Side-chain swaps in a minibinder against a Caenorhabditis DUF38 domain-containing protein

The starting design is a 63-residue minibinder that lays a strand and a helix against the end of the target sequence, which comes from a Caenorhabditis DUF38 domain-containing protein.

Target: METLSLKIMYSDLIATIDDGVNEKVTLKDKSNVANQVKNYLSKRFLNEPTVGLEEISILLLSYHNPPQLPPNLPCTNWIIKCESYTPYVLDLLNSIPPNCDKLEIEIDNWSFKEIAGTEQVKTAKELSLKISDPGIELGVSEEQIQNFEAVKLYLNGVKKR

Starting design: HSESQEVHVILGGRRAVILASRRGIDVVAQSERILEDAQILISALRAQYGVTRPEDIRVRIEP

The binder's first strand pairs with the target through backbone hydrogen bonds from Glu6, His8 and Ile10 to target Val151, Leu153, Leu155 and Gly157. On the binder's helix, Ile40, Leu41 and Ala44 meet the target helix bearing Glu142, Ile145 and Gln146. Throughout, residues numbered 140 and above are the target's, and the rest are the binder's.

All structures and outcomes here are computed predictions, with no binding measurements behind them. Each mutant is built on and compared with the current lead, the best design so far.

1. Q: What does Ile10Ala do in the binder's strand? A: It is predicted to be harmful, so the starting design remains the current lead. Alanine keeps the backbone bonds to Leu155 and Gly157 but no longer reaches Asn156. Losing that side-chain contact may be the cost, although contacts also shift elsewhere.

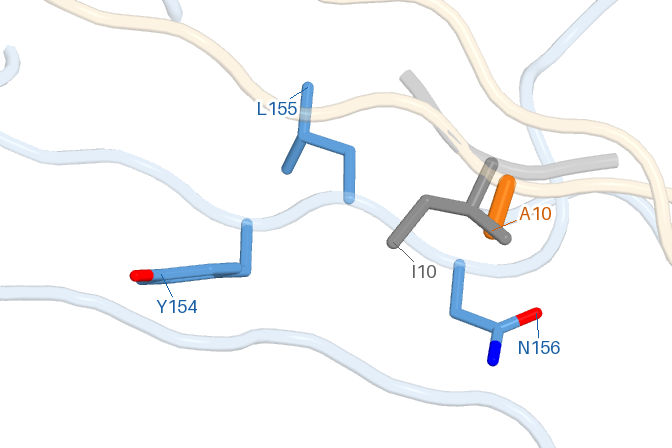
Ile10Ala beside Tyr154, Leu155 and Asn156, with the old side chain gray, the new one orange and target residues blue. These views use one predicted model apiece and draw its polar contacts as dashes; some don't hold up in repeat predictions, and the text doesn't count them.

2. Q: How does Gln48Lys fare on the binder's helix? A: The swap is predicted to be helpful and joins the current lead. Glutamine only grazes Gln146, whereas lysine rests against it and hydrogen-bonds to the backbones of Gln146 and Phe148. Its positive tip probably suits the carbonyl oxygens near the end of the target helix. Val9 and Leu41 also gain contact with Val158, and Leu41 with Leu155.

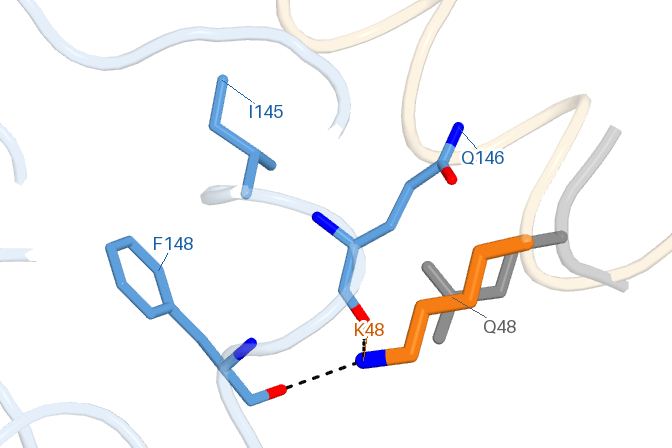
Gln48Lys with target Ile145, Gln146 and Phe148.

3. Q: What follows from Ser4Glu, in the loop before the strand? A: It is predicted to be harmless, with no real gain, and is not kept. Both side chains merely brush Val151, so the added charge appears to have little to interact with.

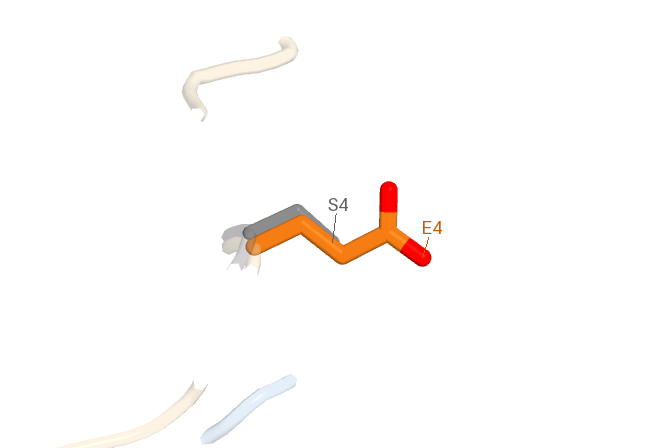
Ser4Glu, with no target residue close enough to be drawn.

4. Q: What happens with Ser2Pro + Ile40Phe, in the loop and helix respectively? A: Together they are predicted to be helpful, and both carry forward. Proline trades serine's hydrogen bond to the Glu149 backbone for packing against Glu149 and Val151. Where isoleucine meets Glu142 and Arg161, phenylalanine spans Ser141, Glu142, Ile145 and Lys159. The ring may better fill the space between the target's helix and tail, but this mutant cannot divide the credit.

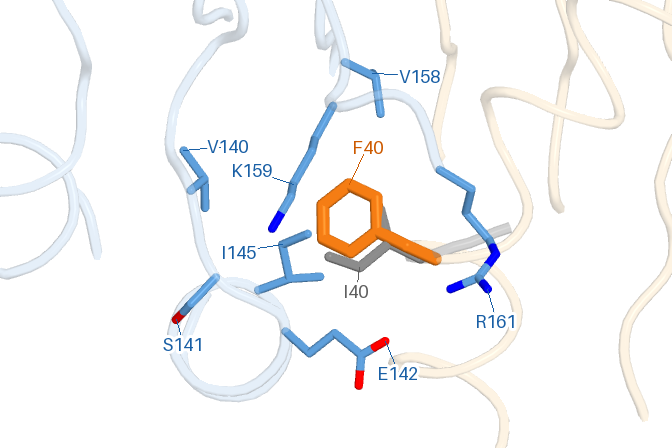
Ile40Phe among target residues including Ser141, Glu142, Ile145, Lys159 and Arg161.

5. Q: Does Ile10Val + Arg33Glu change anything? A: The pair is predicted to be harmless, leaving the current lead in place. Valine retains the backbone bonds and, unlike alanine, the contact with Asn156. Helix position 33 has no lasting target contact with either charge. A backbone hydrogen bond from Ala44 to Gln146 disappears without evident cost.

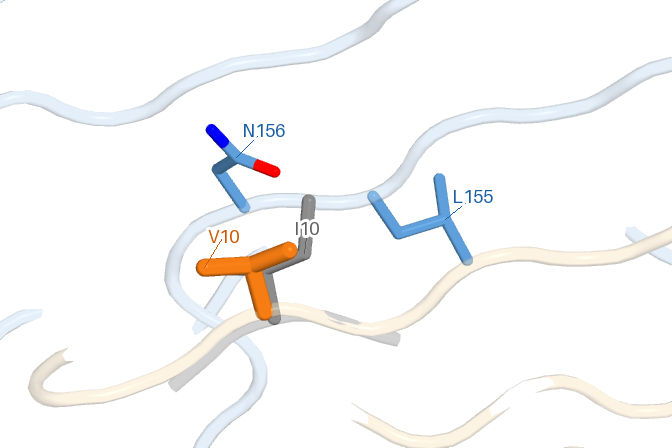
Ile10Val next to target Leu155 and Asn156.

6. Q: What is the effect of Val9Phe in the strand? A: Predicted to be helpful, this mutant becomes the current lead. The contacts do not readily explain why: valine packs against Val158, while phenylalanine only skims Leu155 and Val158. Elsewhere, Leu11 gains Lys159, Phe40 exchanges Ile145 for Lys160, and Ala44 loses its bond to Gln146, so the benefit may be indirect.

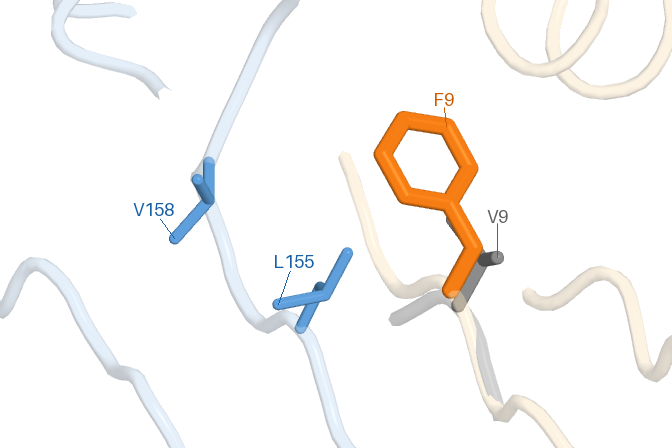
Val9Phe with target Leu155 and Val158.

7. Q: How does the helix take Leu41Trp + Ala44Ser? A: The combination is predicted to be harmful and is dropped. Tryptophan keeps leucine's contacts with Ile145 and Leu155 and adds Val158, while serine, like alanine, meets Glu142 and Ile145. However, Phe40 loses Lys159, and Ser43 loses a hydrogen bond to Glu142. Extra bulk may shift the helix, or a hydroxyl may sit poorly beside nonpolar Ile145; neither swap is tested alone.

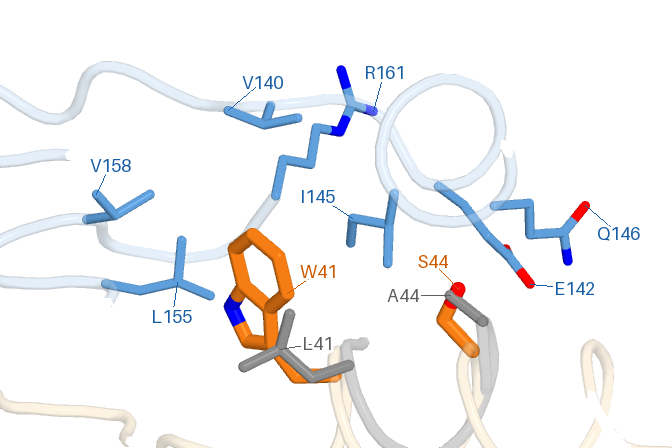
Leu41Trp + Ala44Ser among target residues including Glu142, Ile145, Leu155 and Val158.

8. Q: What comes of Gln5Leu, early in the strand? A: This swap is predicted to be harmless and is not adopted. Glutamine's hydrogen bonds to the backbones of Phe148 and Ala150 give way to leucine packing against Val151 and Lys152, apparently an even trade.

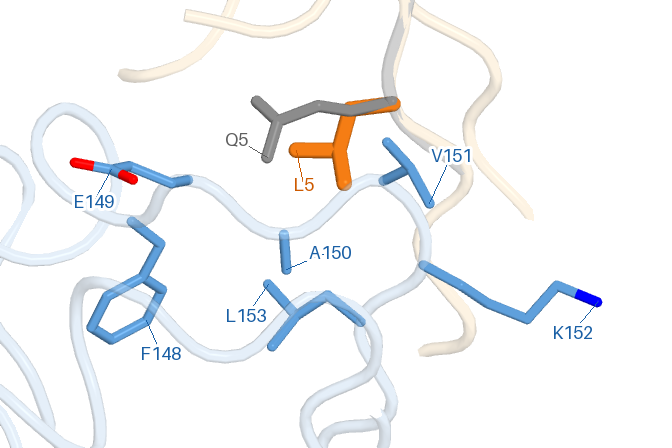
Gln5Leu along the target stretch from Phe148 to Leu153.

9. Q: How does Ile10Tyr compare with the current lead? A: It comes out about level, predicted to be harmless, and isoleucine stays. Tyrosine makes the same backbone bonds and also lies against Asn156. Reaching that residue seems to be enough, with no reward for a larger side chain.

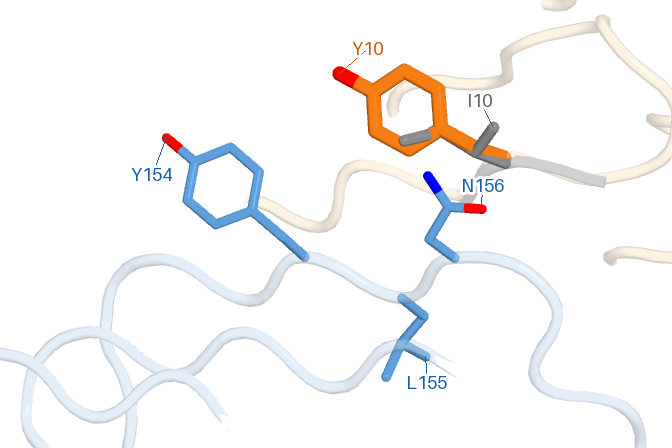
Ile10Tyr beside target Tyr154, Leu155 and Asn156.

10. Q: What does Leu11Ala do farther along the strand? A: It is predicted to be harmless, and the current lead stands. Leucine lies against Gly157 and Lys159, whereas alanine scarcely reaches Gly157. Those contacts may contribute little, or new packing of Phe9 on Leu155 and Phe40 on Ile145 may compensate.

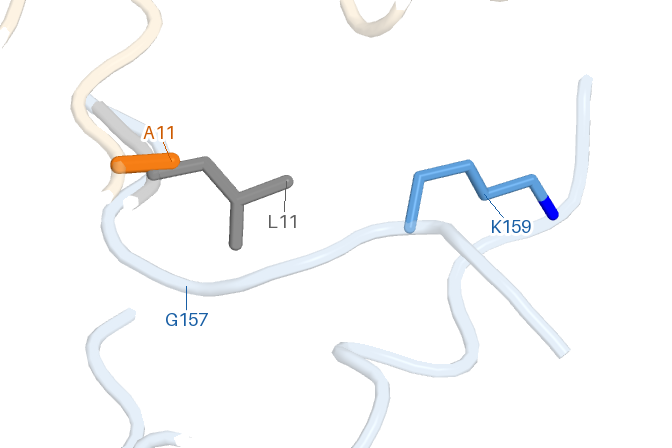
Leu11Ala with target Gly157 and Lys159.

11. Q: What is the result of Phe40Gln + Ser43Asn on the helix? A: These swaps are predicted to be harmful together, and neither is kept. Glutamine holds on to Glu142 but lacks the ring's contacts with Lys159 and Lys160. Asparagine only brushes Glu142, where serine makes a hydrogen bond. Either loss could contribute.

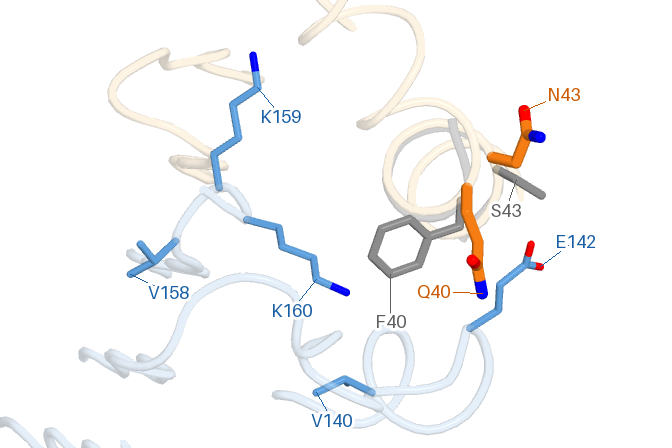
Phe40Gln + Ser43Asn near target Val140, Glu142, Val158, Lys159 and Lys160.

12. Q: Does His8Ile matter in the middle of the strand? A: The mutant is predicted to be harmless but no better, so histidine stays. Isoleucine preserves the backbone bonds to Leu153 and Leu155 and the packing against Tyr154, suggesting that histidine's polar ring is not required. Glu6 loses contact with Lys152 at no apparent cost.

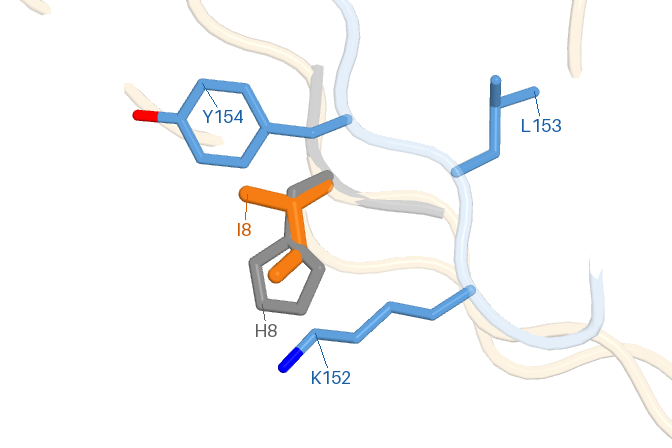
His8Ile opposite target Lys152, Leu153 and Tyr154.

13. Q: How does Phe40Asp fare on the helix? A: It is predicted to be harmful, and phenylalanine remains. Packing against Glu142, Lys159 and Lys160 is replaced by a negative charge close to the negative Glu142, and Ser43 loses its bond to that residue. Repulsion and lost packing probably both count against it.

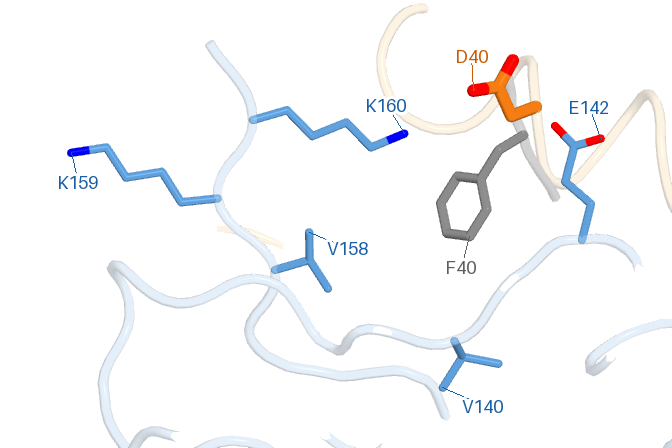
Phe40Asp near target Val140, Glu142, Val158, Lys159 and Lys160.

14. Q: What about Phe40Trp at the same position? A: Tryptophan is predicted to be harmless, without displacing the current lead. It keeps Lys159 and Lys160 and exchanges Glu142 for Val140 and Ile145. Either aromatic ring can plausibly lie along the lysines' hydrocarbon stems. The bond from Ser43 to Glu142 is lost here too, which suggests that this loss alone does not explain the harmful helix mutants.

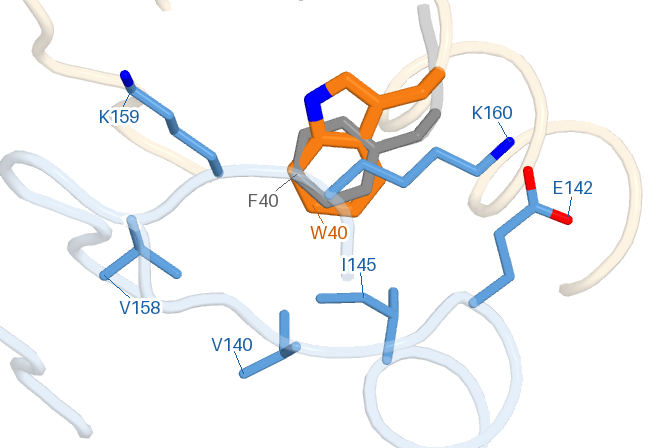
Phe40Trp among target residues including Val140, Ile145, Lys159 and Lys160.

15. Q: What happens with Phe9Asp in the strand? A: This swap is predicted to be severely harmful and is discarded. Aspartate, like phenylalanine, makes only glancing contact with Leu155 and Val158, and it also grazes Gly157, so the contacts do not account for so large a drop. A likely cause is the cost of stripping water from a charge in nonpolar surroundings; aspartate is also a poor strand former.

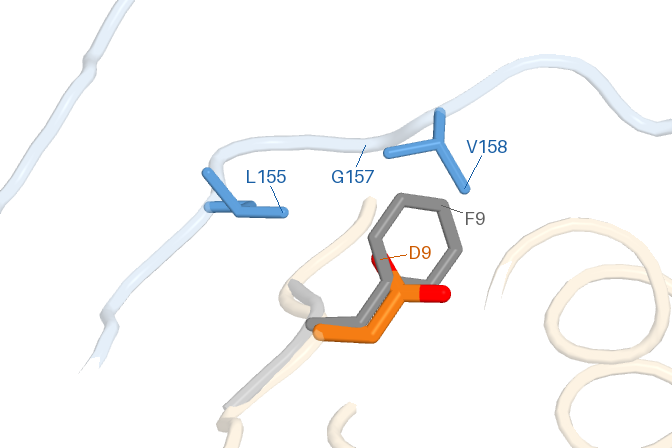
Phe9Asp with target Leu155, Gly157 and Val158.

16. Q: How does the strand take His8Leu? A: Leucine is predicted to be harmless, and the current lead is unchanged. As with isoleucine, the backbone bonds and the Tyr154 contact survive while Glu6 loses Lys152. All three side chains seem to offer the tyrosine an adequate surface.

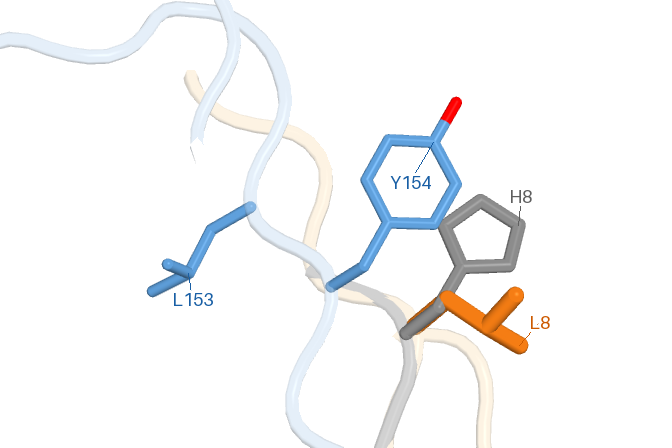
His8Leu opposite target Leu153 and Tyr154.

17. Q: What is the effect of Val7Phe, also in the strand? A: Predicted to be harmless, it brings no clear advantage and is left out. Valine touches Leu153, and phenylalanine extends to Ile145 and Leu155 as well. This nonpolar patch appears to have room for a ring, but wider contact need not make a better design.

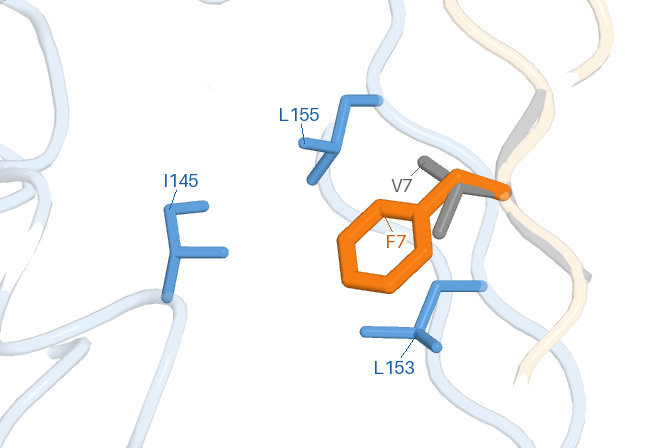
Val7Phe with target Ile145, Leu153 and Leu155.

18. Q: What does Gln5Met do in the strand? A: The swap is predicted to be harmless, and glutamine is retained. Methionine gives up the hydrogen bonds to Phe148 and Ala150 and settles against Phe148 and Leu153. As with leucine, nonpolar packing seems to make up for the polar bonds.

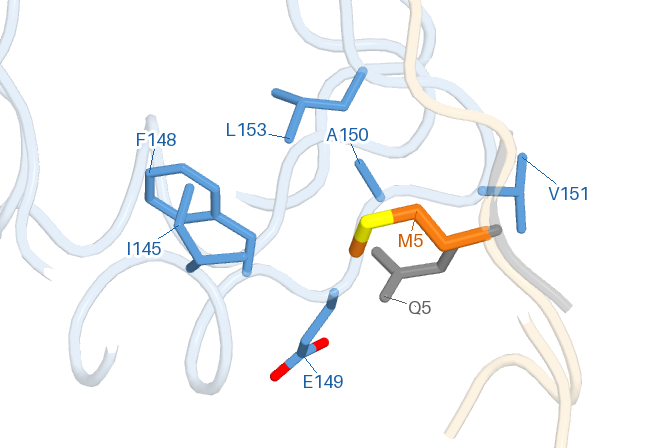
Gln5Met among target residues including Phe148, Ala150 and Leu153.

The best design in the series carries Ser2Pro + Val9Phe + Ile40Phe + Gln48Lys. It is predicted to be far better than the starting design, and its interface is modelled with confidence.

Final design: HPESQEVHFILGGRRAVILASRRGIDVVAQSERILEDAQFLISALRAKYGVTRPEDIRVRIEP

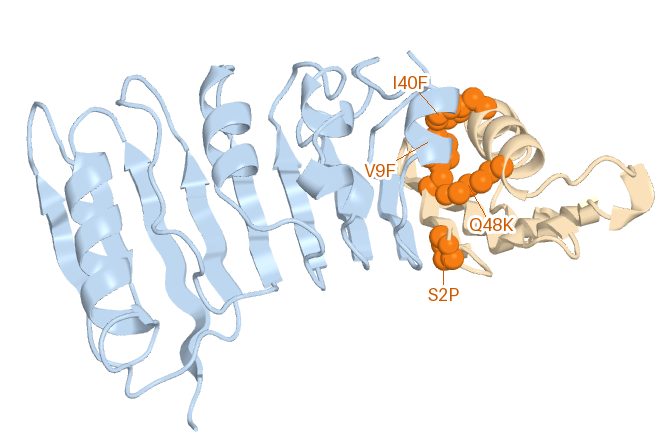
The whole final complex, with the target pale blue, the binder pale orange and side chains that differ from the start as orange spheres.

Against this target, the predictions favor a binder strand paired through the backbones of positions 6, 8 and 10, with a helix packed alongside. On the strand, phenylalanine is the best residue tried at position 9, near target Leu155 and Val158. Position 10 appears to need enough side chain to reach Asn156, which valine, isoleucine and tyrosine all supply. On the helix, the predictions favor lysine at 48, bonding to the target backbone, and an aromatic ring at 40, against Lys159 and Lys160. Proline at 2 accompanies the best design, but its own contribution is unresolved.

Positions 4, 5, 7, 8, 11 and 33 tolerate the swaps tried without predicted gain. The choices to avoid are aspartate at 9 above all, aspartate at 40 beside target Glu142, alanine at 10, and the combinations Leu41Trp + Ala44Ser and Phe40Gln + Ser43Asn.